The site on this target, a DinB family protein, poses a mixed chemical problem: a largely helical surface with exposed nonpolar side chains, which a binder can bury, interspersed with charged ones, which need water or a polar partner. The binder is a nanobody (VHH), and both chains are numbered sequentially.

Target: MKTIIRMMDHMYWANARLFAVLHATADVNYDIIKLMNHIAAAEQVWLTRLEGKSSAHITIWESNDIASLGARLQENERQYKRYINELTEAQLDDQIQYQSQNGTAFQSSIGEILMHVALHGQYHRGQINRALRESSDNPISVDYIMFSRIDS

Starting nanobody: QVQLQQSGGGLVQAGGSLRLSCAASGRTPIIFAIGWFRQAPGKEREFVGGILLFGSYTTYADSVRGRFTISRDDAKATVYLQMNSLKPEDTAVYYCATLDAFAQDVGPDGYDIWGQGTQVTVSS

Computed backbone of the complex, before any changes:
């Protein structure tokens, strides 16, 4: 349970760190905004599946402003914290049934889904950092090990 | 440029409570986090805890976890350190500091703008 909570804490921190940079940046590349929206949408889709609800109608919509993206990320954080707060260690092995977009049925444990959400976000944050570097900005570290040192 | 004005502090009996304030002026949207630090005489400055200005994440040093709470009031651009169950070893000068949104180091050495410091003295 502790490791999963730390991975999710990193996800919240990493999203906030990149959002803060984008919020402070005058001309944000739309590809970066699209990647951040994809992270937010995936977080929402997986939480809906964890709660036993259909995710088929979750809108993957593009945000044209940073404030809407920030609000979405903050709501996802709030919802995941609530879900995890009611979760026990034993429940990490509980199986969740869900469908892909083409209707193929899958099942995965709660623990595997939470790890996937954290790792999926980090994959795309790497792409965001590549895009930042291409605009002559320094990359913004969101590596877990950097997060682990915020209080050392 | 951001300036930090601290207030609160003073002398308190062991077991008591104090609230410190750290008010930011200037360009607050570029600040990623506010951290609290303390330095006792003859000791190195140590991290106490921090709060993100985006999201709700807070963190605390082990020595204060459960006794200290960091909160913020965005309308006043102010961060608070609520210190409960104070002990004589909490006696120190307390500092708030900013972590810039573009900072490359997110640990204690990455904090760049510091408040003037507030003395907290806890008597036994």
């Amino acid at each position: 349970m502790k490791t999963i909570i730390r991975m999710m804490d990193h996800m919240y921190w990493a999203n906030a760190r990149l959002f803060a940079v984008l919020h402070a940046t005058a001309d944000v590349n739309y590809d970066i905004i699209k990647l951040m929206n994809h992270i937010a949408a995936a977080e929402q889709v997986w939480l809906t599946r964890l709660e036993g609800k259909s995710s088929a109608h979750i809108t993957i919509w593009e945000s044209n402003d940073i404030a809407s993206l920030g609000a979405r990320l903050q709501e996802n954080e709030r919802q995941y914290k609530r879900y995890i707060n009611e979760l026990t260690e034993a429940q990490l092995d509980d199986q969740i049934q869900y469908q892909s977009q083409n209707g193929t049925a899958f099942q995965s444990s709660i623990g595997e889904i939470l790890m996937h959400v954290a790792l999926h976000g980090q994959y795309h944050r790497g792409q965001i950092n590549r895009a930042l570097r291409e605009s002559s900005d320094n990359p913004i570290s969101v590596d877990y090990i950097m997060f682990s040192r915020i209080d050392s | 440029q951001v300036q930090l004005q601290q207030s609160g502090g003073g002398l308190v009996q062991a077991g008591g409570s104090l609230r410190l304030s750290c008010a930011a002026s200037g360009r607050t949207p570029i600040i990623f986090a506010i951290g609290w630090f303390r330095q006792a005489p003859g000791k190195e400055r140590e991290f106490v805890g921090g709060i993100l200005l985006f999201g709700s994440y807070t963190t605390y040093a082990d020595s204060v976890r459960g006794r200290f709470t960091i909160s913020r009031d965005d309308a006043k651009a102010t961060v608070y350190l609520q210190m409960n169950s104070l002990k004589p070893e909490d006696t120190a000068v307390y500092y708030c500091a900013t972590l810039d949104a573009f900072a490359q180091d997110v640990g204690p050495d990455g904090y760049d703008i510091w408040g003037q410091g507030t003395q907290v003295t806890v008597s036994s």

All structures and binding outcomes here are computational predictions, not measurements. Each mutant is made from, and compared with, the template, the best design up to that point.

## Thr59Arg

Binder Thr59, in CDR2, packs against target Ile150 and hydrogen-bonds to Asp151. With Thr59Arg, the predicted hold on the target loosens greatly, and the template is kept. No reliable binding mode emerges. Arginine could in principle pair with aspartate, but it is probably too long to replace threonine at such close range.

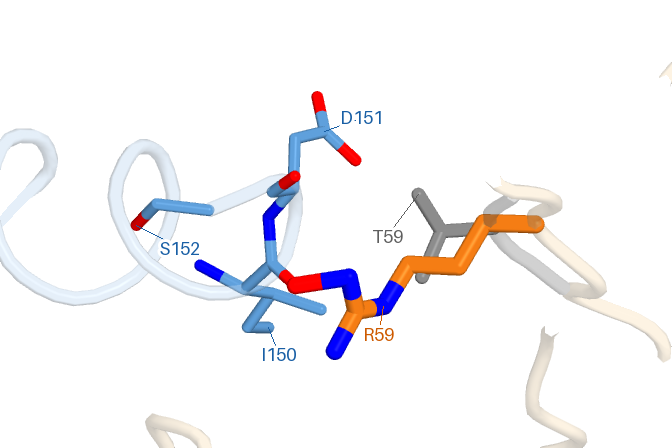
Thr59Arg beside target Ile150, Asp151 and Ser152, with the old side chain gray, the new one orange and target residues blue. Each close-up shows one of several predicted models, with close polar atoms joined by dashes; the text follows the consensus of the predictions, so the two can differ.

## Phe102Tyr

Binder Phe102, in CDR3, rests on target Val21 and Ala24. The modelled interaction is essentially unaffected by Phe102Tyr, so the template stays. Tyrosine retains the packing and adds a hydrogen bond to target Thr25, which may only repay the cost of taking its hydroxyl out of water.

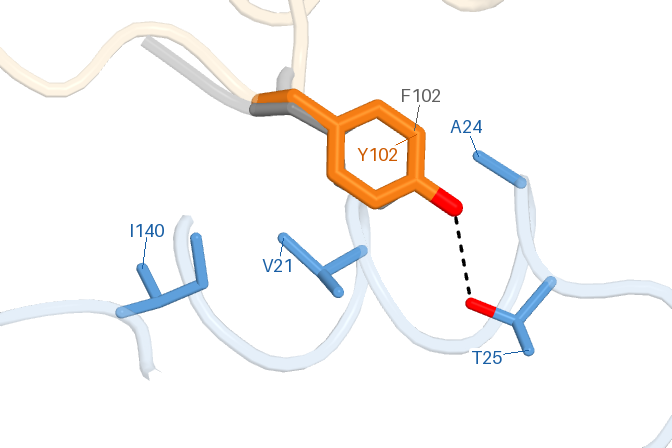
Phe102Tyr with target Val21, Ala24, Thr25 and Ile140.

## Gly55Ser

Binder Gly55, in CDR2, only grazes target Gln74 and Glu77. Predicted binding improves greatly with Gly55Ser, and this mutant becomes the template. Serine hydrogen-bonds to Glu77, while binder Pro108 gains packing on target Asp151. A small hydroxyl seems to satisfy the carboxylate without crowding its neighbours.

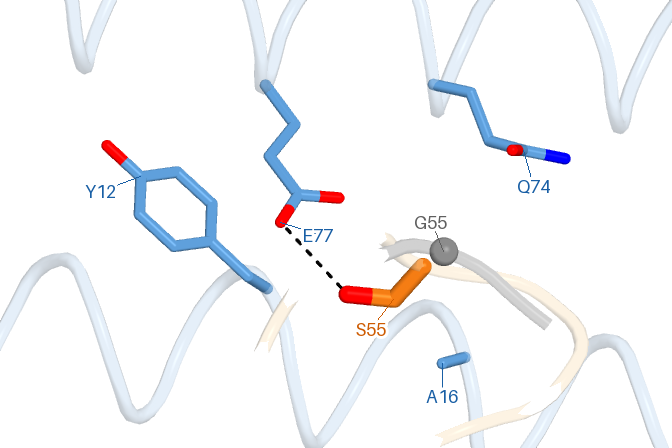
Gly55Ser with target Tyr12, Ala16, Gln74 and Glu77.

## Phe32Asp

Binder Phe32, in CDR1, lies against target Trp13, Ala16 and Arg17. With Phe32Asp, the computed hold loosens sharply, and the substitution is dropped. The complex cannot be placed with confidence. Despite the nearby arginine, aspartate presumably forfeits the ring's packing and brings charge onto a largely nonpolar patch.

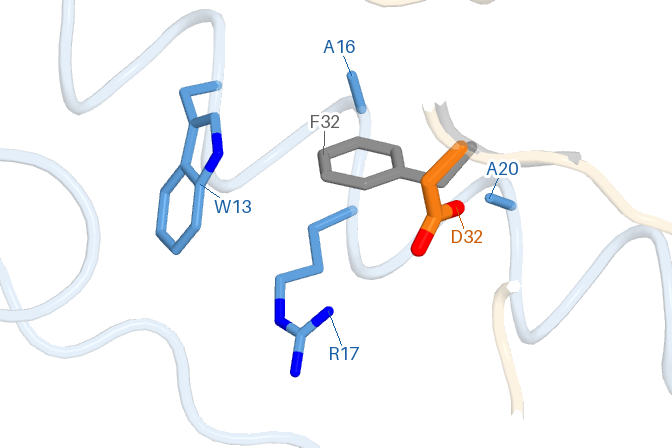
Phe32Asp, laid onto the template's pose, with target Trp13, Ala16, Arg17 and Ala20.

## Phe54Leu

Binder Phe54, in CDR2, covers target Ala16, Phe19, Ala20 and His23. The predicted interaction suffers badly in the Phe54Leu mutant, leaving the template unchanged. No dependable pose is found. Hydrophobicity alone appears insufficient here, since leucine lacks the broad, flat face of the ring.

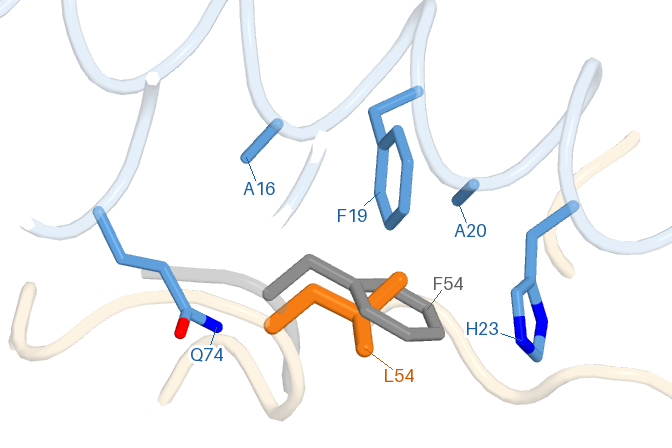
Phe54Leu with target Ala16, Phe19, Ala20, His23 and Gln74.

## Phe32Tyr

Phe32Tyr adds a hydroxyl to the binder ring that contacts target Trp13, Ala16 and Arg17. Modelled binding deteriorates markedly, and phenylalanine is retained. Tyrosine packs on Ala16, Arg17 and Ala20 but meets Trp13 through a hydrogen bond instead, and binder Pro108 loses target Asp151. Accommodating the hydroxyl probably shifts the ring out of its preferred packing.

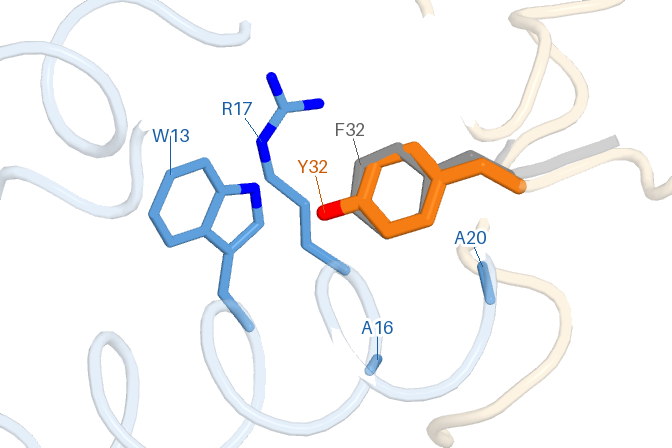
Phe32Tyr with target Trp13, Ala16, Arg17 and Ala20.

## Phe102Arg and Asp112Thr

Both substitutions lie in CDR3, where binder Phe102 contacts target Val21 and Ala24 and binder Asp112 has no persistent partner. Together they tighten the predicted hold, and both enter the template. Arg102 packs on target Val21 and Ile140, Thr112 remains without steady contact, and the backbone of binder Ala101 gains a hydrogen bond to target Arg17. Arginine's aliphatic stem may stand in for the ring, but neither substitution can be credited separately.

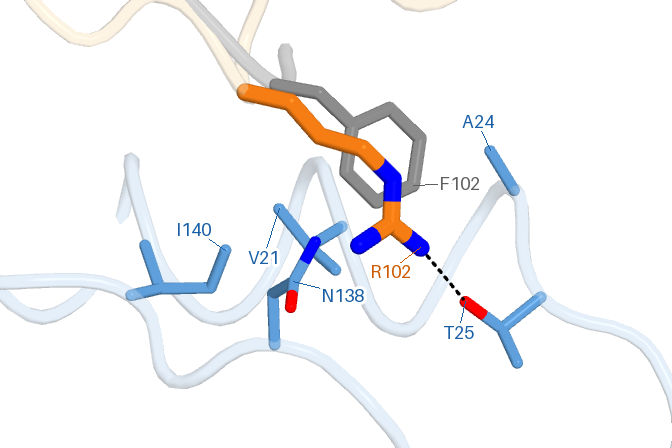
Phe102Arg with target Val21, Ala24, Thr25, Asn138 and Ile140.

## Phe54Arg

Phe54Arg replaces the binder ring lying over target Ala16, Phe19, Ala20 and His23. The computed interaction suffers severely, and the template stands. No credible arrangement of the complex results. As with leucine, loss of aromatic packing is the likely cause, here compounded by a charge on a mostly nonpolar surface.

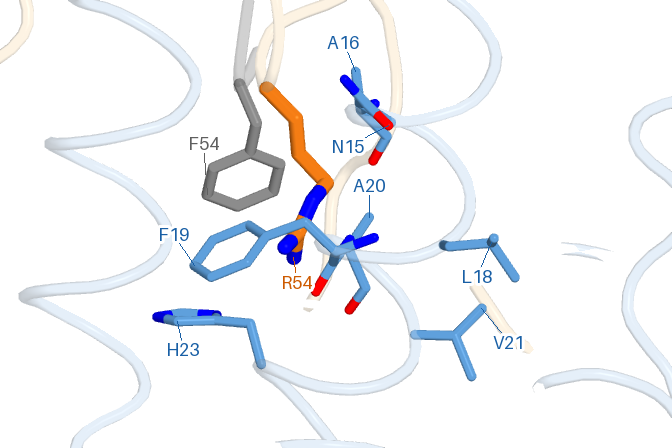
Phe54Arg, laid onto the template's pose, with target Asn15, Ala16, Leu18, Phe19, Ala20, Val21 and His23.

## Ser55Gly and Ser56Leu

Binder Ser55 hydrogen-bonds to target Glu77, and binder Ser56 to both Glu77 and Lys81. With Ser55Gly and Ser56Leu, predicted binding deteriorates greatly, and neither is kept. Gly55 merely brushes target Gln74 and Glu77. Leu56 packs on target Glu77 and Arg78 and bonds to Glu77 and Lys81 only through its backbone, while binder Ala101 gains target Val21. Removing the hydroxyls probably leaves these charges poorly satisfied, although reversing Gly55Ser could alone explain the decline.

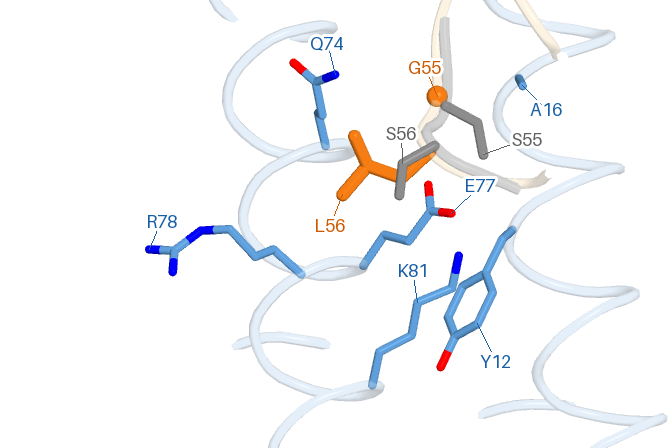
Ser55Gly and Ser56Leu with target Tyr12, Ala16, Gln74, Glu77, Arg78 and Lys81.

## Ser55Thr

Ser55Thr adds a methyl group to the binder side chain bonded to target Glu77. The modelled hold loosens considerably, so serine stays. Threonine packs on target Ala16 instead of bonding to Glu77, and binder Ser56 loses its hydrogen bonds to target Glu77 and Lys81. The branch apparently pushes this part of CDR2 out of register.

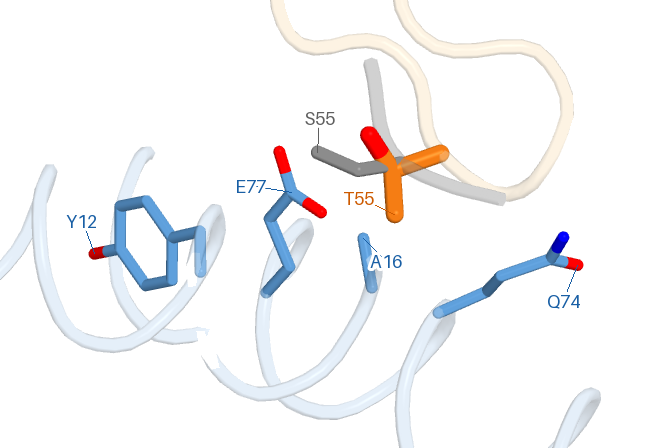
Ser55Thr with target Tyr12, Ala16, Gln74 and Glu77.

## Pro29Ser

Binder Pro29, in CDR1, makes no lasting contact with the target. The predicted interaction benefits from Pro29Ser, which joins the template. The Ser29 backbone hydrogen-bonds to target His23. Binder Phe32 gains target Ala20 and binder Val106 gains target Arg17, whereas binder Ile30 leaves target Ala24 and binder Ala101 loses its bond to Arg17. Replacing proline frees an amide and relaxes the backbone, which may let the loop settle more favorably.

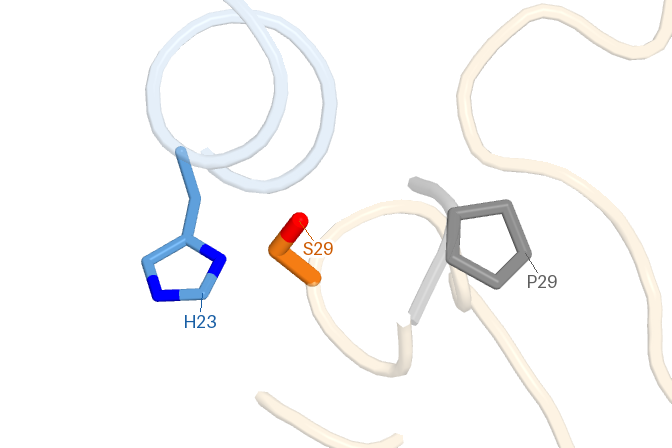
Pro29Ser beside target His23, with the previous binder laid onto the new pose.

## Phe32Val

Binder Phe32 now spans target Trp13, Ala16, Arg17 and Ala20. Computed binding deteriorates steeply with Phe32Val, which is set aside. The pose becomes too uncertain to interpret. Valine is probably too short to cover the patch; with aspartate and tyrosine, this suggests a need for phenylalanine's size and nonpolar character together.

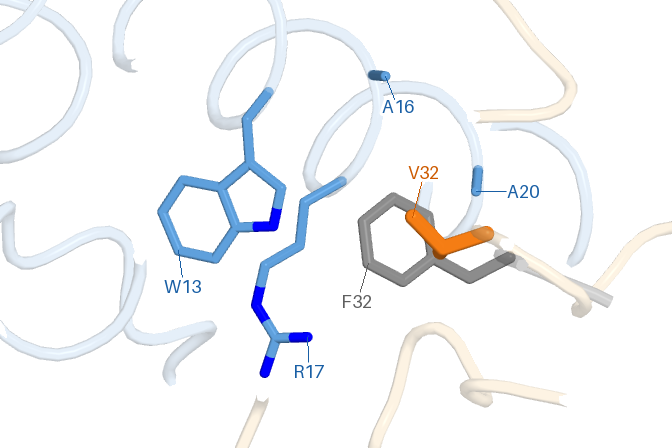
Phe32Val with target Trp13, Ala16, Arg17 and Ala20.

## Ser55Leu and Gln104Ser

Binder Ser55 bonds to target Glu77, while binder Gln104, in CDR3, scarcely reaches target Arg17 and Met146. With Ser55Leu and Gln104Ser, the predicted hold loosens greatly, and the template is retained. Leu55 packs on target Tyr12, Ala16 and Glu77, and Ser104 remains marginal. Contacts form elsewhere, but binder Ser56 loses side-chain bonds to target Glu77 and Lys81, and binder Tyr57 its bond to target Arg6. The resemblance to Ser55Thr suggests crowding by leucine, though its effect is not isolated.

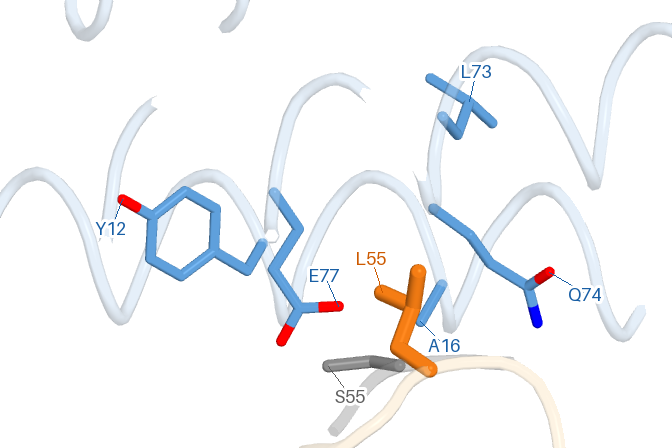
Ser55Leu with target Tyr12, Ala16, Leu73, Gln74 and Glu77.

## Ser55His

Ser55His exchanges the binder hydroxyl that engages target Glu77 for a polar ring. The modelled interaction suffers heavily, and the template is unchanged. Histidine still hydrogen-bonds to Glu77 and packs on it and target Ala16. Despite gains elsewhere, binder Phe32 and Leu52 lose target Trp13, and binder Phe54 loses Ala16. The bond evidently cannot compensate for bulk that disturbs the surrounding packing.

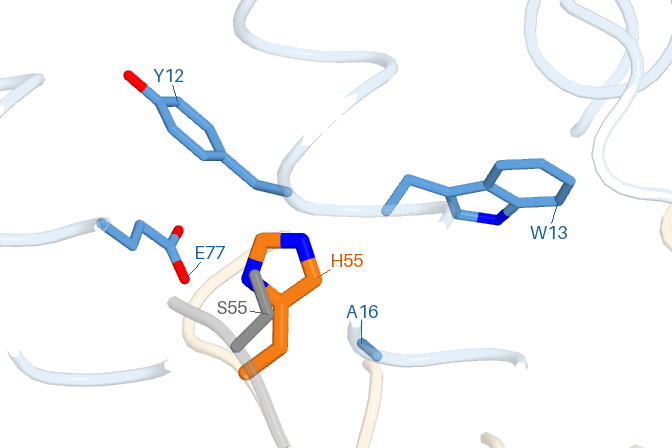
Ser55His with target Tyr12, Trp13, Ala16 and Glu77.

## Ser55Pro and Val106Leu

Binder Ser55 bonds to target Glu77, and binder Val106, in CDR3, sits against target Trp13, Arg17, Met146 and Ile150. With Ser55Pro and Val106Leu, predicted binding deteriorates greatly, and neither is adopted. No trustworthy pose remains. Proline removes the hydroxyl and constrains the loop, while leucine may overfill its site, but their contributions cannot be separated.

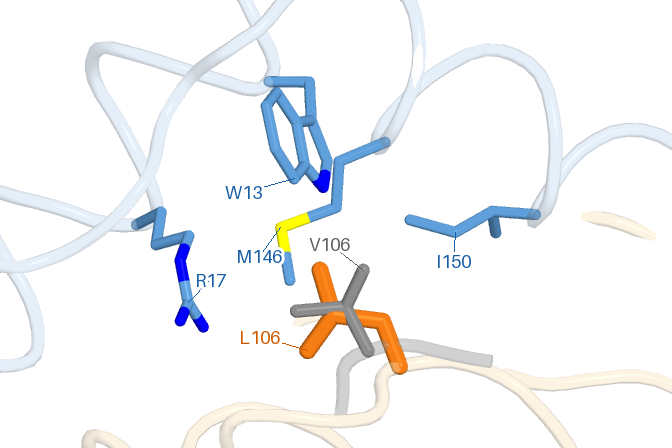
Val106Leu with target Trp13, Arg17, Met146 and Ile150.

## What the target favors

The best design carries Pro29Ser, Gly55Ser, Phe102Arg and Asp112Thr. Its interface is confidently modelled, and it is predicted to bind far better than the starting nanobody.

Final nanobody: QVQLQQSGGGLVQAGGSLRLSCAASGRTSIIFAIGWFRQAPGKEREFVGGILLFSSYTTYADSVRGRFTISRDDAKATVYLQMNSLKPEDTAVYYCATLDARAQDVGPDGYTIWGQGTQVTVSS

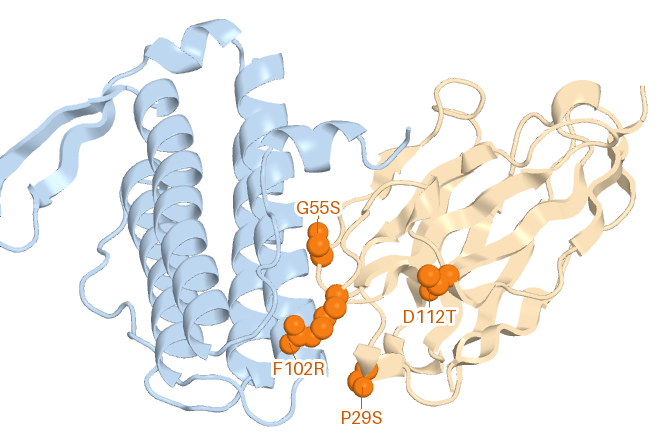
The final complex, with the target pale blue, the binder pale orange and side chains that differ from the start as orange spheres.

The predictions favor phenylalanine at binder positions 32 and 54, covering the target helix from Trp13 to His23. Smaller or charged replacements fare poorly at both, as does tyrosine at 32. Toward target Glu77 and Lys81, they favor small hydroxyl side chains. Serine is preferred at binder position 55, where glycine offers too little and larger residues seem to displace neighbouring contacts. Binder Ser56 extends this network, although it is never varied alone.

Around target Ile150 and Asp151, compact binder Thr59 is preferred to arginine, with binder Tyr57, Val106 and Pro108 supplying further packing. Binder position 102 appears more permissive, accepting tyrosine or, alongside Thr112, arginine, which in the final model packs on target Val21 and bonds to Thr25. At binder position 29, serine is favored over proline, with its backbone reaching target His23. Overall, the predictions argue against adding bulk or hydrogen bonds at the expense of the aromatic packing or the serine network.